Antibody Fv substitutions against a Bradyrhizobium DUF6894 family protein

Target, a DUF6894 family protein from Bradyrhizobium (possibly a single domain): MTRYYFDLRDGDIFIKDAEGLELLDIAEAQIEAAEFLCDMVKDISMREALLPGYPMSVEVRQADQIVLILGFTFPKRS

Starting Fv: VH: EVKLHQSGAELVNPGASVKISCKAPGYTSPVDKIEWVKQRPGHGLEWIGEILLYIGRANYNEKFKDKATFTADTSSNTAYMQLSSLTSDDSAVYYCAKHKGAYWGQGTTVTVSS VL: DIELTQSPSSMYASLGERVTITCKASQDISRRLNWFQQKPGKSPKTLIYHANYLMDGVPSRFSGSGSGQDYSLIISSLEFEDMGIYYCLQYSKKPFTFGGGTKLELK

Predicted structure:
Amino acid sequence: MTRYYFDLRDGDIFIKDAEGLELLDIAEAQIEAAEFLCDMVKDISMREALLPGYPMSVEVRQADQIVLILGFTFPKRS
Amino acid sequence: EVKLHQSGAELVNPGASVKISCKAPGYTSPVDKIEWVKQRPGHGLEWIGEILLYIGRANYNEKFKDKATFTADTSSNTAYMQLSSLTSDDSAVYYCAKHKGAYWGQGTTVTVSS
Amino acid sequence: DIELTQSPSSMYASLGERVTITCKASQDISRRLNWFQQKPGKSPKTLIYHANYLMDGVPSRFSGSGSGQDYSLIISSLEFEDMGIYYCLQYSKKPFTFGGGTKLELK
Repeated sequence: MTRYYFDLRDGDIFIKDAEGLELLDIAEAQIEAAEFLCDMVKDISMREALLPGYPMSVEVRQADQIVLILGFTFPKRS
Repeated sequence: EVKLHQSGAELVNPGASVKISCKAPGYTSPVDKIEWVKQRPGHGLEWIGEILLYIGRANYNEKFKDKATFTADTSSNTAYMQLSSLTSDDSAVYYCAKHKGAYWGQGTTVTVSS
Repeated sequence: DIELTQSPSSMYASLGERVTITCKASQDISRRLNWFQQKPGKSPKTLIYHANYLMDGVPSRFSGSGSGQDYSLIISSLEFEDMGIYYCLQYSKKPFTFGGGTKLELK
């Protein structure tokens, strides 16, 4: 297993993952990041009232290198 | 060694509610989830669901969606499961787990008196 | 829900014997299967993650194999401390589901 770190950008908030997760490989890390983003999309109504269109991303690091970036944004409403 | 620490045993009356805690020291990743499992003699193990600690979003096994409610306190890295409207069928050992069952808490025995 | 069928439900084996426990899934679970041990009055301890990855601190006499629907846990040479109940768990599809368990007793 290898340790992967999941840095989160949530609009203006940035959370650096200091602990990480021990995972089998990059494919497992991709699944963890994708599941997280899916859960966040399901809860977007909790955040829509303030600033719809804020970006959300997960930056996955291994050995201080970025190995994967997943994210989404919502465009502003007309 | 990863240690999930659960609250102590509960003896409760039928119809009451109980709240079980699970503290997850050592893992504070924003993608961390806590899973909940029920174990009864003769009924095996059942996955109750999971909670994403960062936002407190729960995902329930349909079988338990009217029985269990998950909450989280991200400042203390603690997950909670509340069981409502208790009956004798709810008497069990309840475990929290992490990373798809890779790590397990010590269990919390709930006994519903008759 | 994905059903997991473990075999045997219980067994007796001698010290030093090779033990094989099987878990069959009702559909392809793509190696998303764990094996864990539970001793009486104790919490579960995961031995094998993702079909064949040996967890840290688990003796090398334990191994896992399989793909698709068919998975095995192998103890190459049984030791006294290996008594207990062994379970498989699938995490391919929610809800996660468990095998019925295999009780391993020494002769």

The site comprised a hydrophobic patch (target F6, L8, I15, F36 and M40), a run of acidic helix residues (target E28, E32, E35, D39 and D43) and neighboring loops. At the start, heavy-chain CDR-H1 and CDR-H2 covered the patch, heavy-chain K33 and K100 paired with the acids, and the light chain lay against target M1, L24 and E28. Numbering is sequential along each chain. All structures and outcomes were computed predictions, not measurements.

1. Heavy-chain V to A at position 31 and I to L at position 55 left the rank about unchanged from the starting Fv, which remained the working design. Heavy-chain A31 still reached target F6 and F36. Heavy-chain L55 kept target M40 and D43 and added D39, while heavy-chain Y54 lost its hydrogen bond to target D10. Both positions appeared to tolerate a modest change of nonpolar shape.

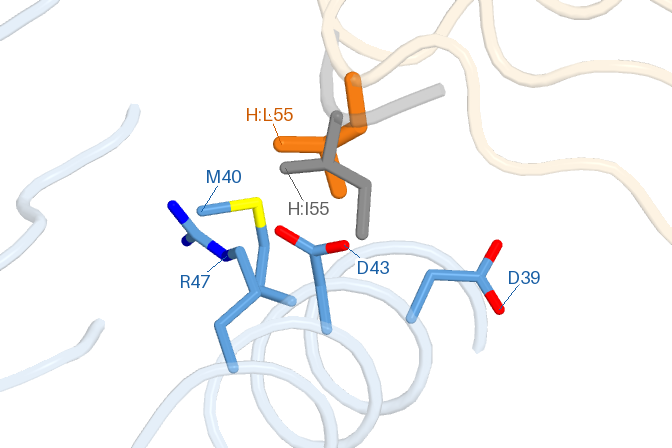
Heavy-chain I to L at position 55, with the old side chain gray, the new one orange, and target D39, M40, D43 and R47 blue. The close-ups each come from a single predicted structure, whose polar contacts are dashed; the text goes by what most predictions agree on, which may be fewer bonds.

2. The mutant with heavy-chain K to N at position 33 and light-chain Y to L at position 53 ranked far lower and was dropped. It could not be placed reliably on the target. Heavy-chain K33 had formed salt bridges with target E35 and D39, and light-chain Y53 had covered target M1 and L24 and hydrogen-bonded to the M1 backbone. Losing a positive charge beside the acids was a plausible cause, though neither substitution was isolated.

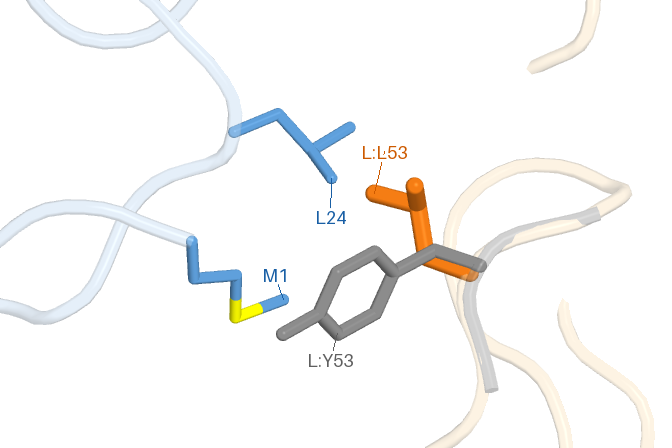
Light-chain Y to L at position 53, overlaid on the earlier pose, with target M1 and L24.

3. Heavy-chain L to E at position 52 with light-chain Y to L at position 49 was computed to be roughly neutral and was not kept. Heavy-chain E52 left target F36 and put a negative charge near D39. Light-chain L49 only grazed target M1, giving up the tyrosine's contacts with L24 and E28. A new salt bridge from light-chain R32 to target E28 may have partly compensated.

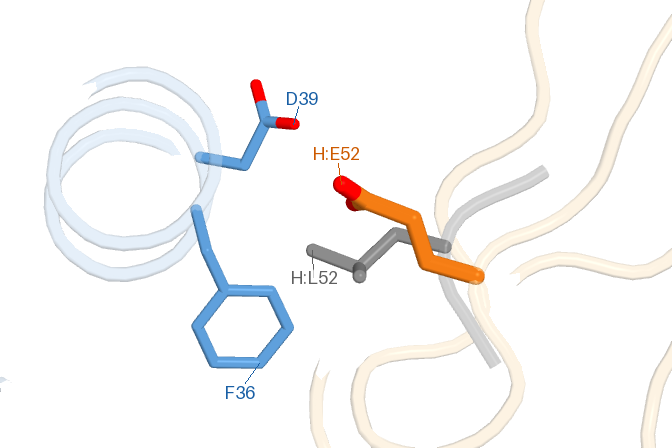
Heavy-chain L to E at position 52, with target F36 and D39.

4. Heavy-chain G to F at position 26 and light-chain R to Q at position 32 ranked level with the working design, which stood. The original residues had only brushed target E19 and I31, respectively, and neither replacement made a lasting contact. Both positions seemed peripheral.

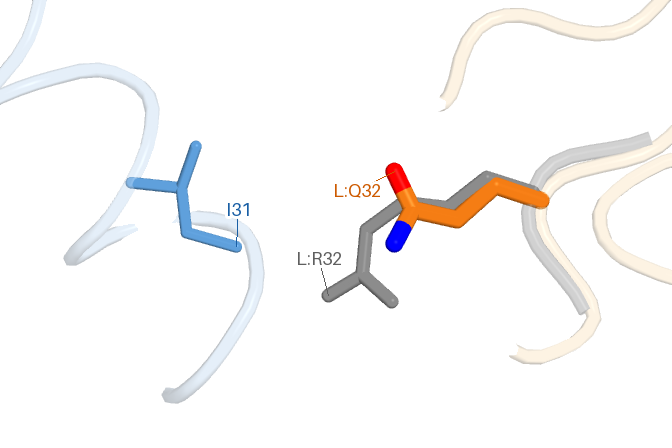
Light-chain R to Q at position 32, with target I31.

5. Combining heavy-chain H to Y at position 99 with light-chain H to V at position 50 was computed to be unfavorable, and both were discarded. Heavy-chain Y99, in CDR-H3, exchanged target L23 for L21 and a hydrogen bond to E19. Light-chain V50 scarcely reached target L24, where the histidine had rested, and light-chain Y49 and Y53 lost their hydrogen bonds to target E28 and M1. The looser light-chain fit may have outweighed the gains.

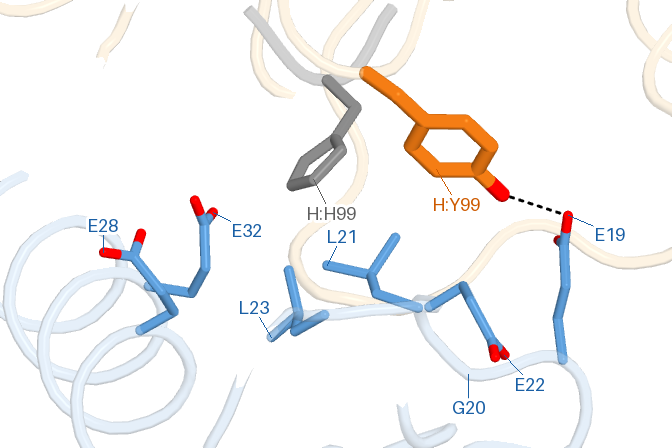
Heavy-chain H to Y at position 99, with target residues including E19, L21 and L23.

6. With heavy-chain I to L at position 55 and light-chain Y to F at position 49, the rank hardly moved, and neither was retained. Heavy-chain L55 again added target D39. Light-chain F49, in the framework, touched only target M1 and lacked the hydroxyl that had bonded to E28. Light-chain R32 paired with that acid instead, suggesting the hydrogen bond was replaceable.

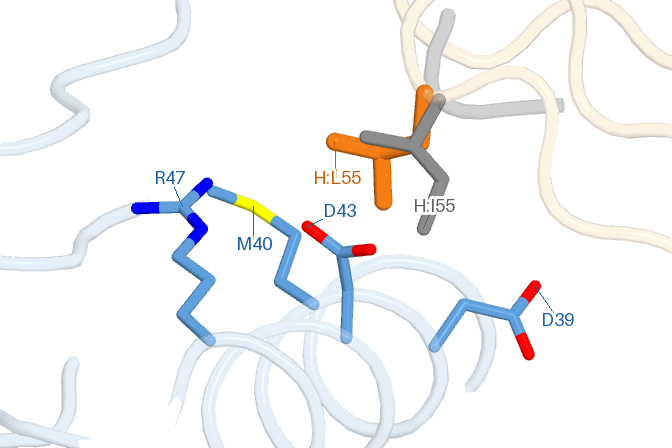
Heavy-chain I to L at position 55, with target D39, M40, D43 and R47.

7. Heavy-chain K to R at position 100 plus light-chain Y to N at position 53 ranked about the same, leaving the working design in place. Heavy-chain R100 kept the salt bridge to target E32 but not to E35. Light-chain N53 held target M1 but lost L24, and light-chain Y49 let go of target E28. The contacts did not explain why these losses cost so little.

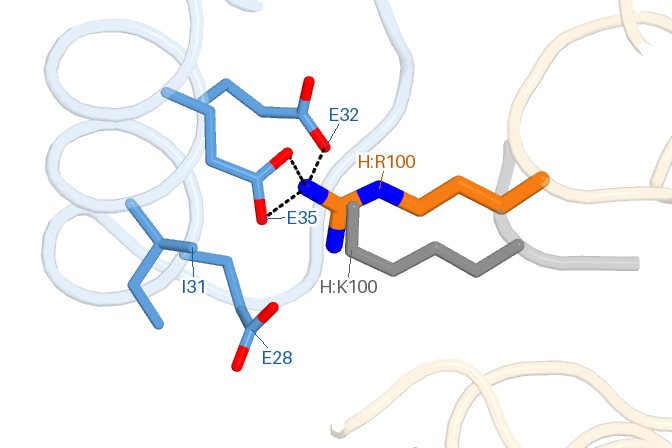
Heavy-chain K to R at position 100, with target E28, I31, E32 and E35.

8. Heavy-chain P to I at position 30 and R to Q at position 57 ranked higher, and both entered the working design. Heavy-chain P30 had touched target L8 and D17, whereas I30 lay against F6, L8 and F36, nonpolar surroundings suited to its branched side chain. Heavy-chain Q57 stayed on target D39 and K42 without arginine's like charge beside K42. Heavy-chain Y27 also gained target E19, while heavy-chain Y54 lost its bond to target D10. Better hydrophobic packing, reduced repulsion or both could have accounted for the gain.

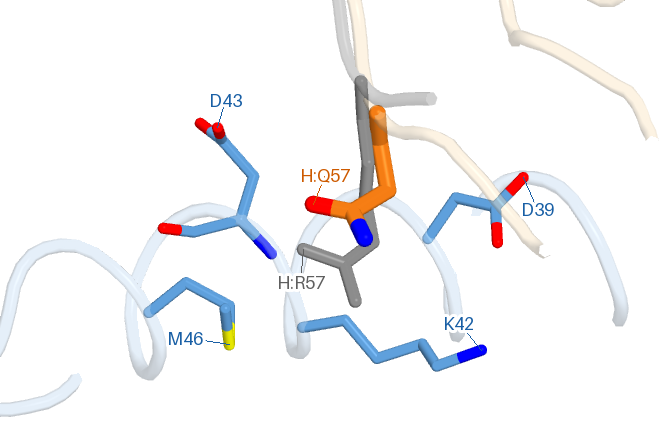
Heavy-chain R to Q at position 57, with target D39, K42, D43 and M46.

9. Heavy-chain I to V at position 30 together with V to Q at position 31 was computed to be strongly unfavorable and was set aside. No dependable pose emerged. Both original residues had rested on target F6 and F36, so shortening one and making the other polar probably disrupted the cover over these rings.

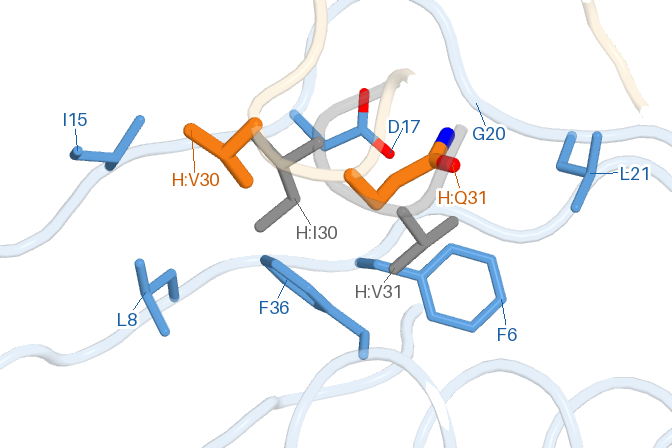
Heavy-chain I to V at position 30 and V to Q at position 31, with target residues including F6, L8 and F36.

10. The mutant carrying heavy-chain K to S at position 33 and light-chain Y to L at position 49 ranked far lower and was dropped. Its placement was uncertain. Serine could not replace the salt bridges to target E35 and D39, nor leucine the hydrogen bond to target E28. Since mutant 3 had tolerated light-chain L49, albeit in the starting background, the missing lysine was the likelier cause.

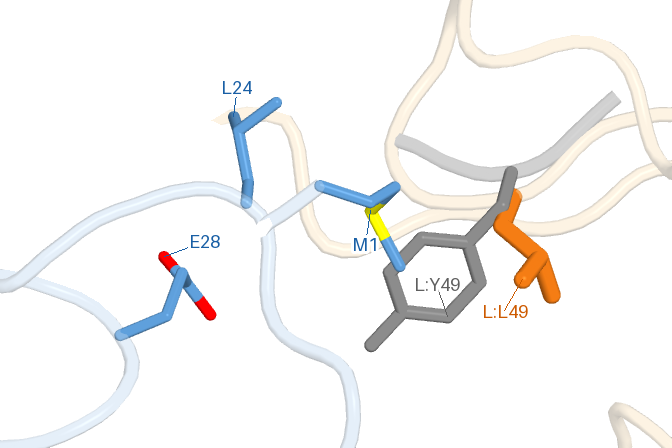
Light-chain Y to L at position 49, with target M1, L24 and E28.

11. Heavy-chain Y to L at position 27 and light-chain Y to R at position 53 ranked lower and were not kept. Heavy-chain L27 lost target E19, and light-chain R53 retained target L24 but not M1. Elsewhere, heavy-chain K33 lost its bridge to target D39, and light-chain R32 replaced light-chain Y49 at target E28. The flat tyrosine rings may have helped seat the Fv against the target's loops.

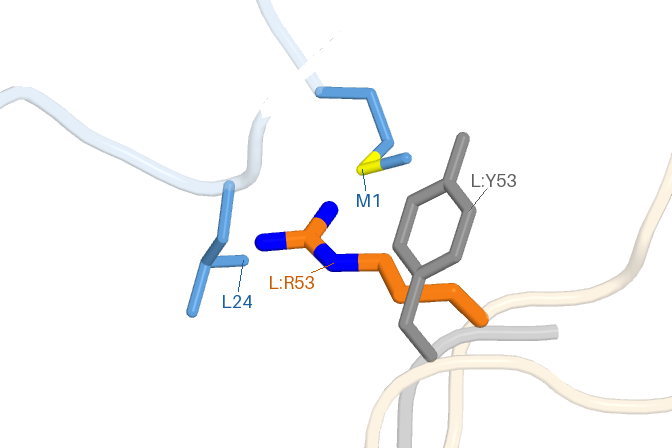
Light-chain Y to R at position 53, with target M1 and L24.

12. Pairing heavy-chain L to E at position 52 with Y to F at position 54 was computed to be highly unfavorable, and the working design stood. The mutant had no reliable binding geometry. Heavy-chain L52 had touched target F36 and D39, and heavy-chain Y54 had covered target L8, I15, F36 and M40. A carboxylate near target D39 was a possible liability, but mutant 3 had tolerated it, so the accompanying substitution or the changed background presumably mattered.

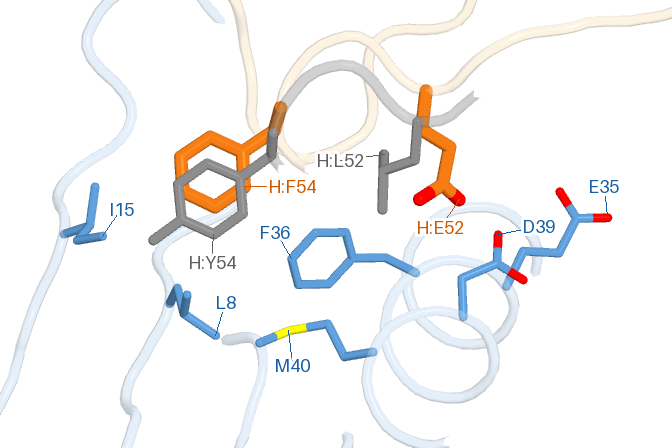
Heavy-chain L to E at position 52 and Y to F at position 54, with target L8, I15, E35, F36, D39 and M40.

13. With heavy-chain Y to T at position 27 and I to E at position 55, the Fv ranked far lower, and both were discarded. Its pose was unresolved. Heavy-chain Y27 had leaned on target E19, and heavy-chain I55 on target M40 and D43. Glutamate would suit neither the nonpolar methionine nor the acidic aspartate, although losing the tyrosine could also have contributed.

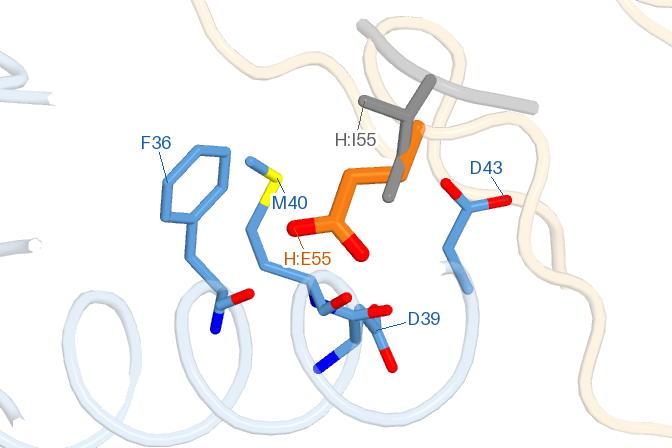
Heavy-chain I to E at position 55, overlaid on the earlier pose, with target F36, D39, M40 and D43.

14. Heavy-chain Y to E at position 54 and light-chain Y to N at position 91 ranked much lower and were set aside. Heavy-chain E54 kept none of the ring's contacts with target L8, I15, F36 and M40, while light-chain N91 lost only a glancing touch on target E28. A new backbone hydrogen bond between heavy-chain T28 and target E19 did not make up the difference. Replacing a ring with a charge at the hydrophobic patch seemed the larger cost.

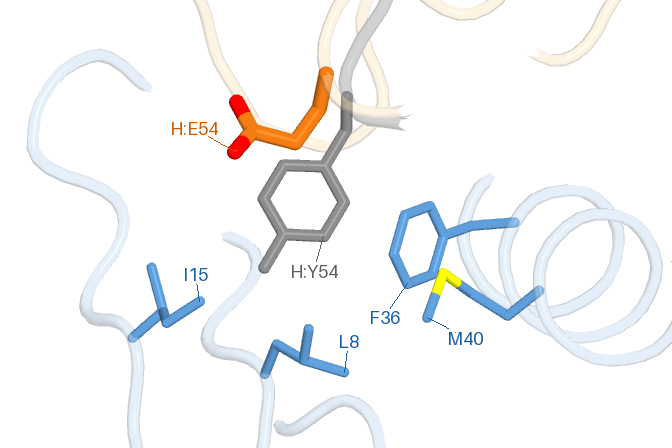
Heavy-chain Y to E at position 54, with target L8, I15, F36 and M40.

15. Heavy-chain Y to G at position 27 with K to W at position 33 was computed to be strongly unfavorable and was dropped. No trustworthy pose was obtained. Glycine removed the side chain that had met target E19, and tryptophan put uncharged bulk where lysine had bridged target E35 and D39. This agreed with mutants 2 and 10 in suggesting a need for positive charge.

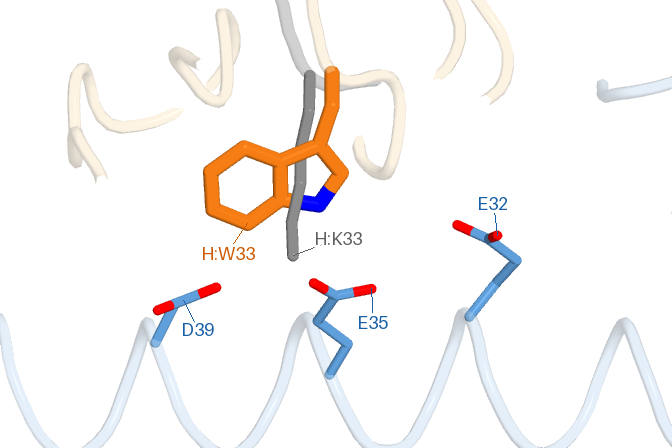
Heavy-chain K to W at position 33, with target E32, E35 and D39.

16. The mutant with heavy-chain Y to M at position 27 and S to Y at position 29 ranked lower and was not retained. Heavy-chain M27 only skimmed target E19. Heavy-chain Y29 lay against that residue instead, giving up serine's hydrogen bond to target D17 and contact with G20. Heavy-chain I30 shifted from target F6 to I15, and light-chain K94 lost a salt bridge to target E35. The bulkier residue at position 29 may have displaced CDR-H1.

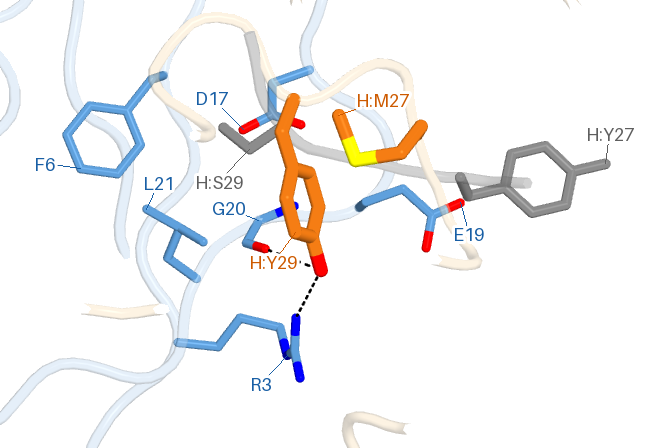
Heavy-chain Y to M at position 27 and S to Y at position 29, with target residues including F6, D17, E19 and G20.

17. Heavy-chain Y to F at position 54 and Q to Y at position 57 were together computed to be favorable and were carried forward. Heavy-chain F54 kept target L8, I15 and F36 but lost M40. Heavy-chain Y57 held target D39 and K42 and extended to D43, perhaps because a ring offered the helix a broader face. Neither substitution was isolated, but the result argued against heavy-chain F54 alone explaining mutant 12.

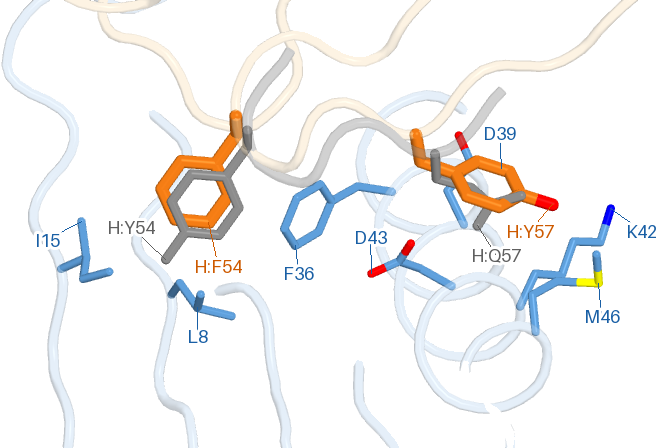
Heavy-chain Y to F at position 54 and Q to Y at position 57, with target L8, I15, F36, D39, K42, D43 and M46.

18. With heavy-chain K to R at position 33 and Y to F at position 57, the mutant ranked higher and became the working design. Heavy-chain R33 kept the salt bridge to target D39 and exchanged the one to E35 for a hydrogen bond to its backbone. Heavy-chain F57 added target M46, a nonpolar partner suited to a ring without a hydroxyl. Either substitution could have driven the gain, which came although heavy-chain L52 lost target D39 and heavy-chain E50 now lay near that like charge.

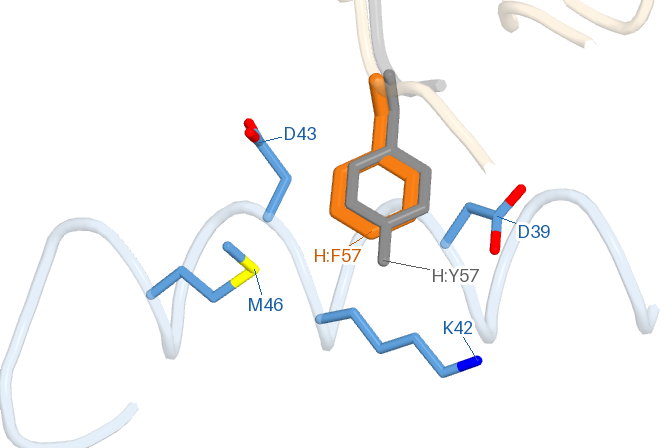
Heavy-chain Y to F at position 57, with target D39, K42, D43 and M46.

Mutant 18 was the best overall and ranked far higher than the start, with a confidently predicted interface. It carried heavy-chain I30, R33, F54 and F57 and an unchanged light chain.

Final Fv: VH: EVKLHQSGAELVNPGASVKISCKAPGYTSIVDRIEWVKQRPGHGLEWIGEILLFIGFANYNEKFKDKATFTADTSSNTAYMQLSSLTSDDSAVYYCAKHKGAYWGQGTTVTVSS VL: DIELTQSPSSMYASLGERVTITCKASQDISRRLNWFQQKPGKSPKTLIYHANYLMDGVPSRFSGSGSGQDYSLIISSLEFEDMGIYYCLQYSKKPFTFGGGTKLELK

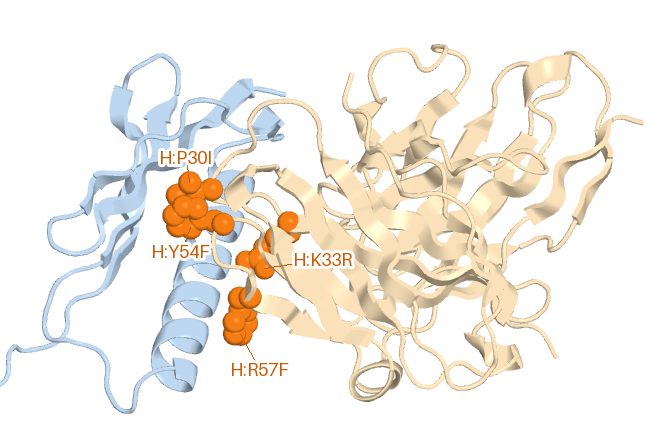
The whole final complex, with the target pale blue, the binder pale orange and side chains that differ from the start as orange spheres.

The predictions favored nonpolar cover for the target's hydrophobic patch: aliphatic residues at heavy-chain positions 30, 31, 52 and 55 and an aromatic ring at 54. Along the acidic helix they favored lysine or arginine at heavy-chain 33 and 100, and an uncharged ring at heavy-chain 57 reaching target K42 and M46. Heavy-chain Y27 and S29 and light-chain H50 seemed worth keeping against the loops, while light-chain 49 and 53 tolerated some changes. The features to avoid were an uncharged residue at heavy-chain 33, a polar one at 31, an acid at 54 or 55 and, depending on context, an acid at 52. Because every mutant carried paired substitutions, these preferences for single positions remained inferences.